Researcher: Which surface of the target does this antibody Fv cover?

Modeller: A patch of strands and adjoining loops on large ribosomal subunit protein bL27 from Flavobacterium psychrophilum, where exposed phenylalanines lie among glycines and polar residues. All structures and outcomes here are computed, not measured.

Researcher: The target sequence is: MAHKKGVGSSKNGRESESKRLGVKIFGGQAAIAGNIIVRQRGSKHNPGENVYMGKDHTLHARVAGLVKFQKKGENKSYVSVVAFEA

The starting heavy and light chains are: VH: QVQLQQSGPRLVRPSQTLSLTCAISGDSIDTIDASWSWIRQSPSRGLEWLGRTYPFWDGRNDYAVSVKSRITVNPDTSRNQFTLQLNSVTPEDTALYYCARLNFGVSDYANAFDYWGQGTLVTVSS VL: QSALTQPASVSGSPGQSITISCTGTSSMVRFIQFVSWYQQHPDKAPKVLLYEAKKRASGVSSRFSGSKSGNTASLTISGLQAEDQADYHCSSVDSNNAQVFGGGTKLTVL

Backbone model:
């Protein structure tokens, strides 16, 4: 009962057209330069420090480091990478 | 203000499933900048991370290699809680189990477990 | 074999400074900058002291400080007090995105 409530329904509702979309590297996870962090249709998530957006709105790590997500302002989300030190 | 309250059986027989629940108050489990983990502690192994869930990010999970074949961590956003299921337990699974929040936001306790449950000592024996 | 290694025990007298090391394997070198430190008193859950190697959590005394060099993070407690007697744990993320803990260090205040 507690195991699958909400999560199953949410996942099923999101799988049809957009199974290639979504977060590929979660917050607190490591990325290398060029890695796709988020595939999205629009700019729901915005590039922050050390992240760049491609023509198709895909967010990429600019450098190797640890991925961060944050909410800024009303409905804005930003993705950043904290670079590994040399 | 955020509190993690654990519940579940304290005695489990070998070969059965260990199930624990962590209920969150003072904030939503469904936050963009956090993941939620189960961690256990024993005298022989110290603290051992078992797995985590990302409820905001469709409930995806990561599991430690040592338990990956036996573990499930499930969020329940409607009840603001998440659960641990560890199948086929043996006496080696006897430990003090904690739930904890990992913060990965920009300006707070980044990459740290900033809130912990009270702990549940689970004994696996006949 | 833990990816993070701590000494099993450390001791010091009131008023002294002590340092607890957390040494990573070669694969952990770049993750040392994300080490967090926890204090755990008997029968209590761990409490975060430091994060990102050097930053103090809110409400934590400035007697606790962190540093890093190469593959090692260090926790230094200055002005040692009786209530500092506890277990201390380091943790970080590894290259497989798993969370790892050091083996823990028991601090005895003499």
């Amino acid at each position: 009962m507690a195991h699958k409530k909400g999560v199953g329904s949410s996942k099923n509702g999101r799988e049809s057209e957009s199974k290639r979309l979504g977060v590929k590297i979660f917050g607190g996870q490591a990325a290398i330069a060029g890695n796709i962090i988020v595939r999205q249709r629009g700019s729901k998530h915005n590039p922050g420090e050390n992240v760049y957006m491609g023509k198709d709105h895909t967010l990429h790590a600019r450098v190797a480091g640890l991925v961060k997500f944050q909410k800024k302002g009303e409905n804005k989300s930003y993705v950043s990478v904290v670079a590994f030190e040399a | 203000q955020v509190q993690l309250q654990q519940s579940g059986p304290r005695l489990v027989r070998p070969s059965q499933t260990l199930s624990l629940t962590c209920a969150i108050s003072g904030d939503s489990i469904d936050t963009i900048d956090a993941s939620w983990s189960w961690i256990r502690q024993s005298p022989s192994r110290g603290l051992e991370w078992l797995g985590r869930t990302y409820p905001f990010w469709d409930g995806r999970n990561d599991y430690a290699v040592s338990v990956k074949s036996r573990i499930t961590v499930n969020p329940d956003t409607s009840r603001n809680q998440f659960t641990l299921q560890l199948n086929s337990v043996t006496p080696e699974d006897t430990a003090l189990y904690y739930c904890a929040r990992l913060n990965f936001g920009v300006s707070d306790y980044a990459n740290a477990f900033d809130y912990w449950g009270q702990g549940t000592l689970v004994t696996v024996s006949s | 074999q833990s990816a993070l290694t701590q000494p099993a025990s450390v001791s010091g007298s009131p008023g002294q400074s002590i340092t607890i090391s957390c040494t990573g394997t070669s694969s952990m070198v770049r993750f040392i900058q994300f080490v967090s430190w926890y204090q755990q008193h008997p029968d209590k859950a761990p409490k975060v002291l430091l994060y990102e190697a050097k930053k103090r959590a809110s409400g934590v005394s400035s007697r606790f400080s962190g540093s890093k060099s190469g593959n090692t993070a260090s926790l230094t407690i200055s002005g040692l007090q009786a209530e500092d007697q506890a277990d201390y744990h380091c943790s970080s993320v590894d290259s497989n995105n798993a969370q790892v803990f050091g083996g823990g260090t028991k601090l005895t205040v003499l």

Numbering runs sequentially along each chain. The first trial is heavy F104V/V106Y, in CDR-H3. Heavy F104 rests against target G27, G28 and F69, and heavy V106 against target K68 and Q70. Does this variant improve predicted binding?

Modeller: Yes, and it becomes the reference, the design that trials build on and are compared with. Heavy V104 still meets both glycines and forms a backbone-to-backbone hydrogen bond with target F69, while heavy Y106 also reaches target S80 and V82. The smaller valine may let the backbones approach, but neither substitution can be credited alone.

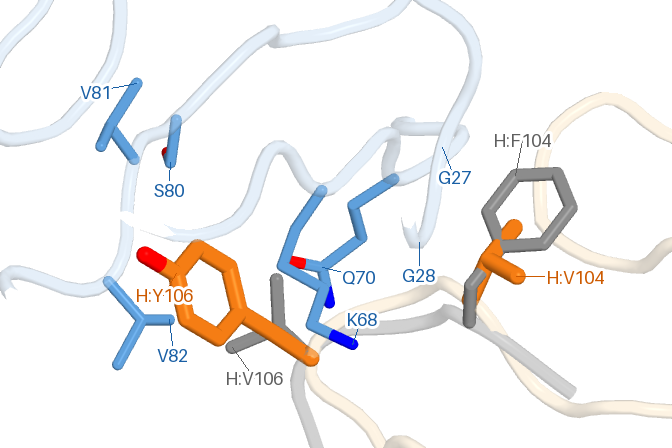
Heavy F104V/V106Y, with old side chains gray, new ones orange, and target residues, including G27, G28, K68 and Q70, blue. Each close-up shows one of several predicted models, with close polar atoms joined by dashes; the text goes by what most predictions agree on, which may be fewer bonds.

Researcher: Heavy R60, in CDR-H2, lies against target F26. How would you categorise heavy R60L?

Modeller: As affinity-reducing in the prediction, so the reference stays. Leucine still touches target F26, but heavy W57 loses that ring and heavy N111 loses its hydrogen bond to target K68. Although other contacts appear, arginine's longer side chain may support a better overall fit.

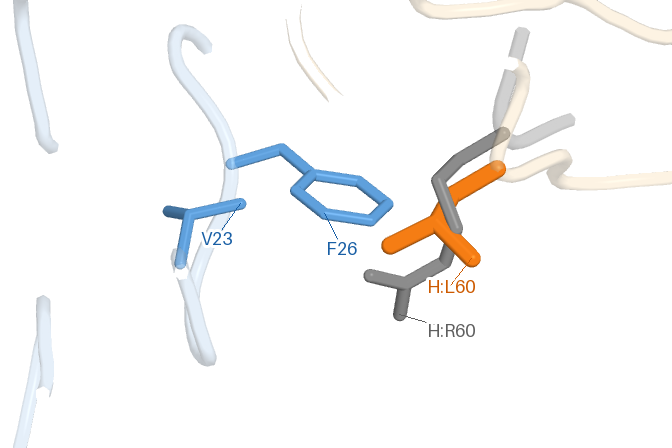
Heavy R60L beside target V23 and F26.

Researcher: Heavy S35, in CDR-H1, has no consistent target contact, and heavy N111, in CDR-H3, hydrogen-bonds to target K68. Is heavy S35A/N111D a predicted upgrade?

Modeller: Yes, and both substitutions carry forward. Heavy D111 forms a salt bridge with target K68, while heavy A35 stays out of contact. Heavy Y54 and Y106 gain hydrogen bonds to target G27 and Q70, respectively. Pairing opposite charges is the likeliest explanation, though it is not isolated.

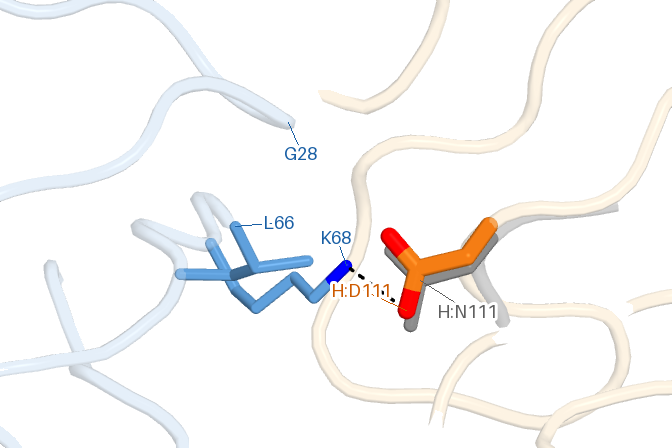
Heavy N111D with target G28, L66 and K68.

Researcher: Light R30, in CDR-L1, touches target F84. Light N97, in CDR-L3, touches target Q29 and hydrogen-bonds to the backbone of target A30. What is the predicted effect of light R30F/N97K?

Modeller: Strongly negative, so neither is kept. The new side chains still meet target F84 and Q29, but the bond to A30 disappears, as do those from heavy D62 to target Q29 and heavy V104 to target F69. Lysine probably cannot replace asparagine's short amide, although light F30 may share the blame.

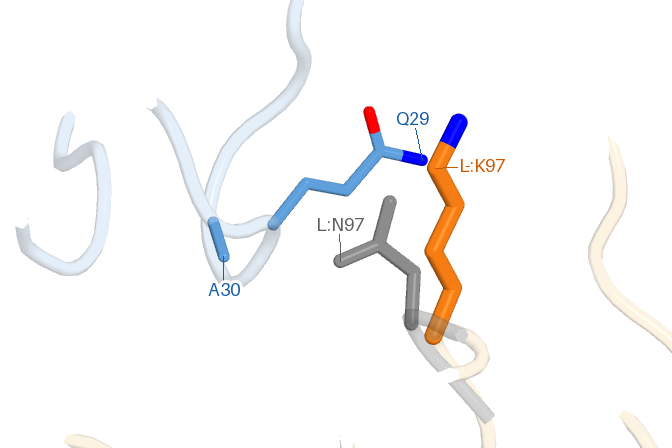
Light N97K next to target Q29 and A30.

Researcher: Heavy W57, in CDR-H2, contacts target V23, F26, H45 and F69. Does heavy W57F represent an improvement?

Modeller: No, predicted binding is neither better nor worse, and the reference stands. Phenylalanine keeps those contacts except target H45, suggesting that tryptophan's larger ring adds little.

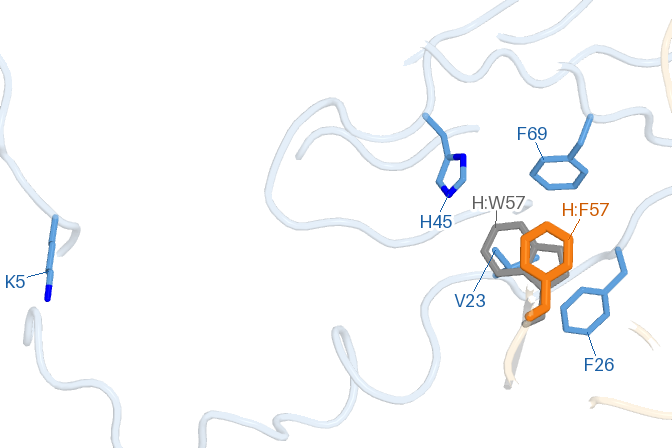
Heavy W57F among target V23, F26, H45 and F69.

Researcher: Heavy I32, in CDR-H1, now touches target F69, Q70 and K71, and heavy W57 has the same partners as before. Which category fits heavy I32R/W57Y?

Modeller: Affinity-neutral as modelled, so neither carries forward. Heavy R32 retains target F69 and K71. Heavy Y57 meets target F26 and F69 and hydrogen-bonds to the G27 backbone, while heavy Y54 loses its bond there. Gains and losses may roughly cancel.

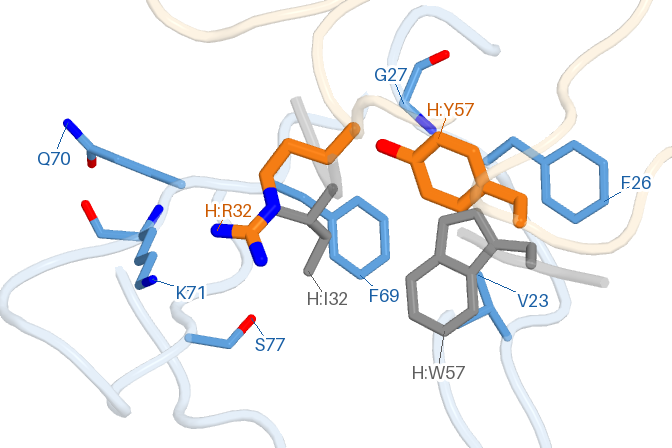
Heavy I32R/W57Y near target F26, G27, F69 and K71.

Researcher: Heavy D30, in CDR-H1, has no stable contact, whereas heavy V104 sits against target G27 and G28 and bonds to the F69 backbone. Is heavy D30S/V104D an upgrade?

Modeller: No, it is a large predicted downgrade and is dropped. Heavy S30 makes no lasting contact either, and heavy D104 keeps only target G27. Burying a carboxylate against glycines, which offer no countercharge, is probably costly, though this pair cannot establish that.

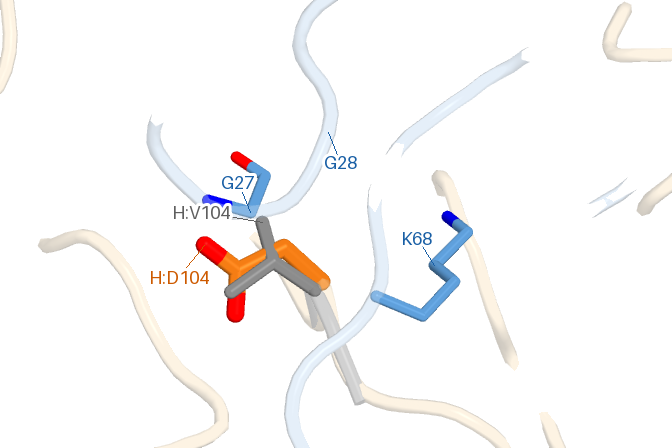
Heavy V104D with target G27, G28 and K68.

Researcher: Heavy I32M/V104W replaces the isoleucine beside target F69, Q70 and K71 and that same valine on the glycines. What is its effect on modelled binding?

Modeller: Strongly negative, leaving the reference unchanged. Heavy M32 touches target K71 and S77. Heavy W104 meets target F26, G27 and F69, but loses G28 and the backbone bond. The bulky ring plausibly holds the backbones apart, although methionine may contribute to the loss.

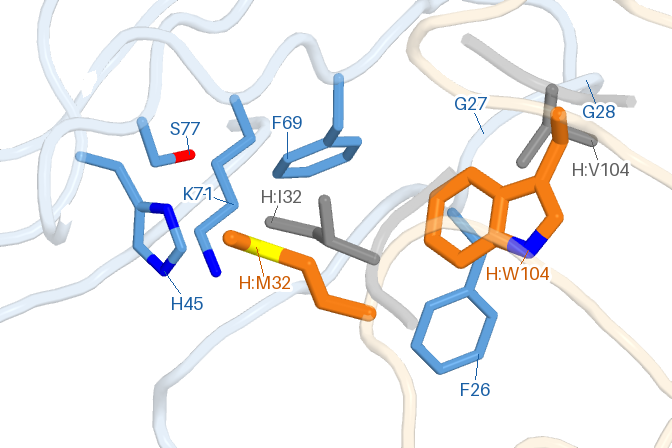
Heavy I32M/V104W among target F26, G27, F69, K71 and S77.

Researcher: Heavy W57M puts a flexible side chain in place of the ring touching target V23, F26, H45 and F69. Is that an improvement?

Modeller: No, computed binding is about the same, so tryptophan stays. Methionine reaches all those residues except target H45, which suggests this position does not require an aromatic ring.

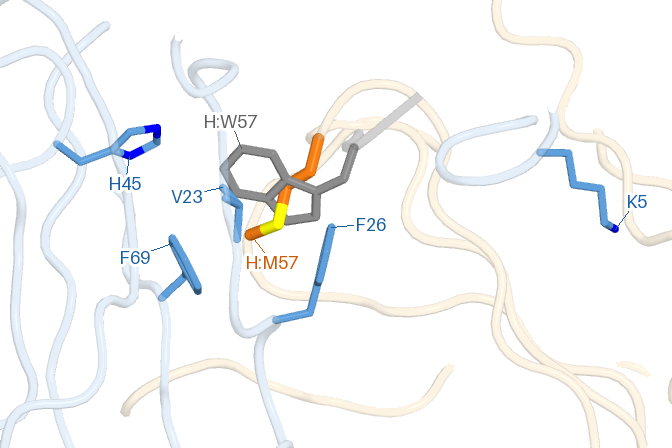
Heavy W57M beside target V23, F26, H45 and F69.

Researcher: Light F31, in CDR-L1, leans on target F84. How would you categorise light F31D?

Modeller: As sharply affinity-reducing in the prediction, and it is not kept. Aspartate finds no steady partner, and heavy-chain hydrogen bonds to target Q29, F69 and Q70 vanish. A charge is a poor match for a phenyl ring, and losing this contact may unsettle the wider interface.

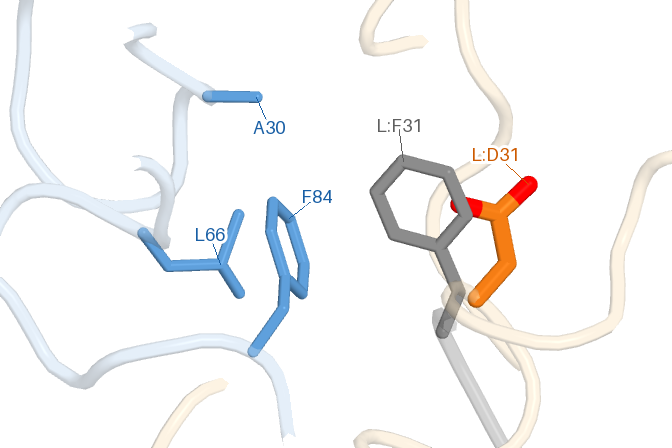
Light F31D near target A30, L66 and F84.

Researcher: Heavy P55, in CDR-H2, makes no persistent target contact. Is heavy P55A an upgrade over the reference?

Modeller: Yes, a predicted upgrade, and it becomes the new reference. Alanine also stays out of contact, but neighbouring heavy Y54 now nestles against target G27. Removing proline's backbone constraint may let the loop settle more favorably.

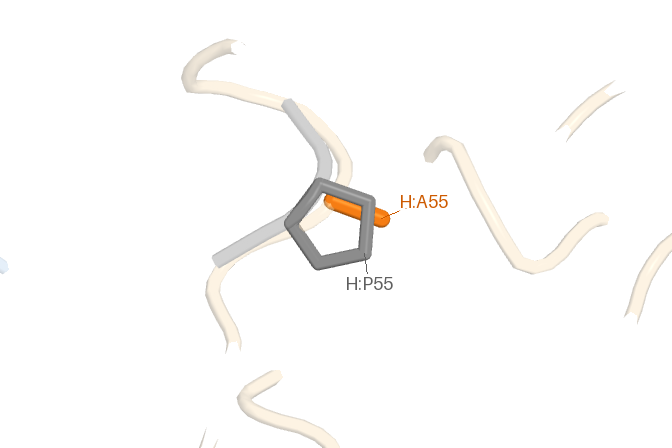
Heavy P55A, with no target residue close enough to be drawn.

Researcher: In this reference, heavy W57 still contacts target V23, F26, H45 and F69. What does heavy W57S do to predicted binding?

Modeller: The effect is slightly positive, and serine carries forward. It only grazes target F26, so the contacts do not explain the gain. Together with the earlier replacements, this suggests that the tryptophan contributes little despite touching so much.

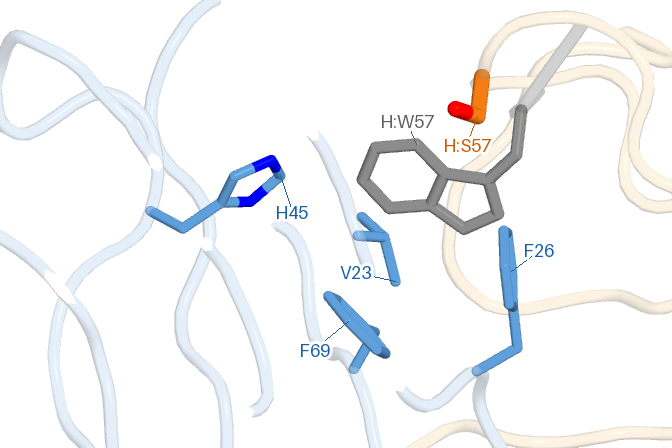
Heavy W57S with target V23, F26, H45 and F69.

Researcher: Light Q33, in CDR-L1, hydrogen-bonds to the backbones of target A83 and E85 and lies against F84 and E85. Does light Q33N improve matters?

Modeller: No, expected binding is essentially unchanged, and glutamine remains. The shorter amide touches and hydrogen-bonds to target E85 alone. New contacts elsewhere, including light F31 with target L66, may compensate.

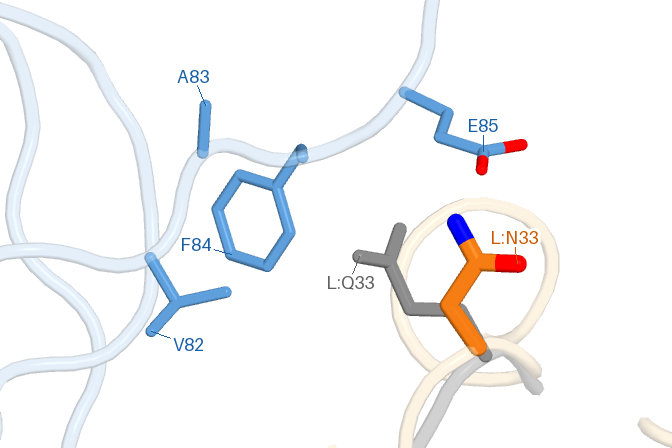
Light Q33N alongside target V82, A83, F84 and E85.

Researcher: Heavy Y54 touches target F26 and hydrogen-bonds to the G27 backbone, while light F31 meets target F84. Where does heavy Y54M with light F31Y fall?

Modeller: It is predicted to reduce affinity, so the reference holds. Both contacts with the target's rings survive, but methionine loses the hydrogen bond, and heavy Y106 no longer lies against target Q70. The missing hydroxyl at heavy 54 is a plausible cause, though the added one at light 31 could also matter.

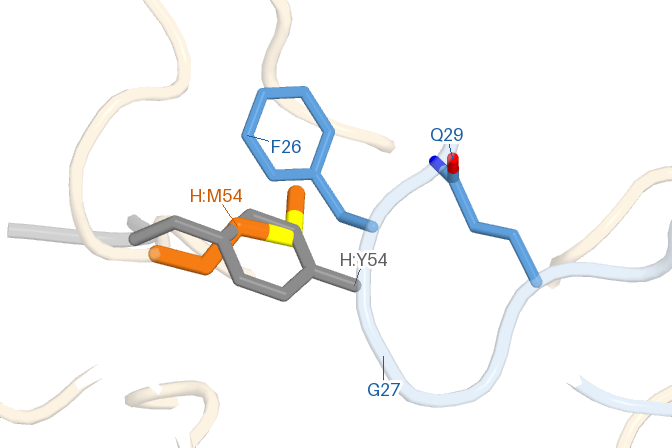
Heavy Y54M beside target F26, G27 and Q29.

Researcher: Heavy V104D now comes alone, replacing the valine that covers target G27 and G28 and bonds to the F69 backbone. Is it an upgrade?

Modeller: No, it is a large computed downgrade, and valine stays. Aspartate keeps target G27 and the backbone bond but loses G28. That bond is evidently not sufficient, which supports the inference that this spot suits a compact, nonpolar side chain.

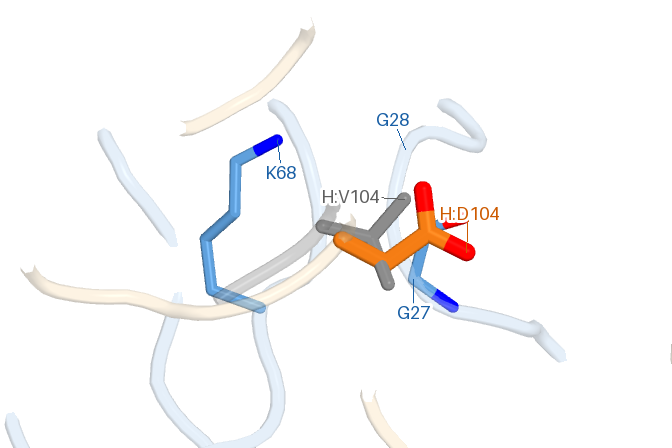
Heavy V104D near target G27, G28 and K68.

Researcher: Heavy Y106 spans target E49, K68, Q70, S80 and V82, and its backbone hydrogen-bonds to Q70. What is the predicted effect of heavy Y106T?

Modeller: Neutral, so the reference keeps tyrosine. Threonine touches target K68 and hydrogen-bonds to Q70, while heavy D58 gains a salt bridge with target R14. Either the ring's broad coverage is dispensable or gains elsewhere offset its loss.

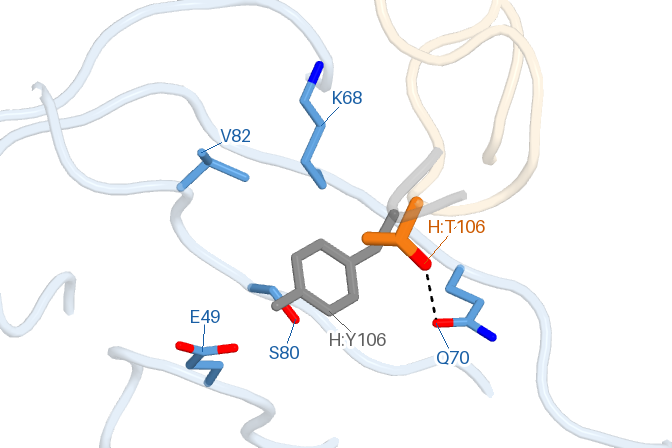
Heavy Y106T among target E49, K68, Q70, S80 and V82.

Researcher: Which design is best overall?

Modeller: Heavy S35A/P55A/W57S/F104V/V106Y/N111D with the original light chain. Its predicted binding is far better than the starting design's, and its interface is modelled with confidence.

Its sequence is: VH: QVQLQQSGPRLVRPSQTLSLTCAISGDSIDTIDAAWSWIRQSPSRGLEWLGRTYAFSDGRNDYAVSVKSRITVNPDTSRNQFTLQLNSVTPEDTALYYCARLNVGYSDYADAFDYWGQGTLVTVSS VL: QSALTQPASVSGSPGQSITISCTGTSSMVRFIQFVSWYQQHPDKAPKVLLYEAKKRASGVSSRFSGSKSGNTASLTISGLQAEDQADYHCSSVDSNNAQVFGGGTKLTVL

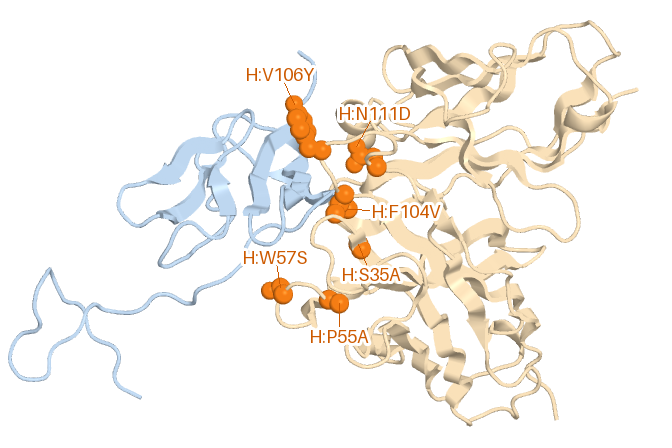
The whole final complex, with the target pale blue, the binder pale orange and side chains that differ from the start as orange spheres.

Researcher: What does this target want from a binder?

Modeller: The predictions favor a compact, nonpolar residue at heavy 104, fitting over target G27 and G28 while its backbone pairs with F69, and probably an aspartate at heavy 111 facing target K68. Around target F26, they favor arginine at heavy 60, alanine over proline at heavy 55 and, less certainly, tyrosine at heavy 54. On the light chain, they favor phenylalanine at 31 against target F84, and probably asparagine at 97 for the backbone of target A30.

Heavy 57 tolerates varied side chains, with serine slightly ahead, and heavy 106 and light 33 accept smaller polar ones. The clearest things to avoid are aspartate at heavy 104 or light 31, followed by leucine at heavy 60. Tryptophan at heavy 104 and lysine at light 97 also look unfavorable, though each appears only alongside another substitution.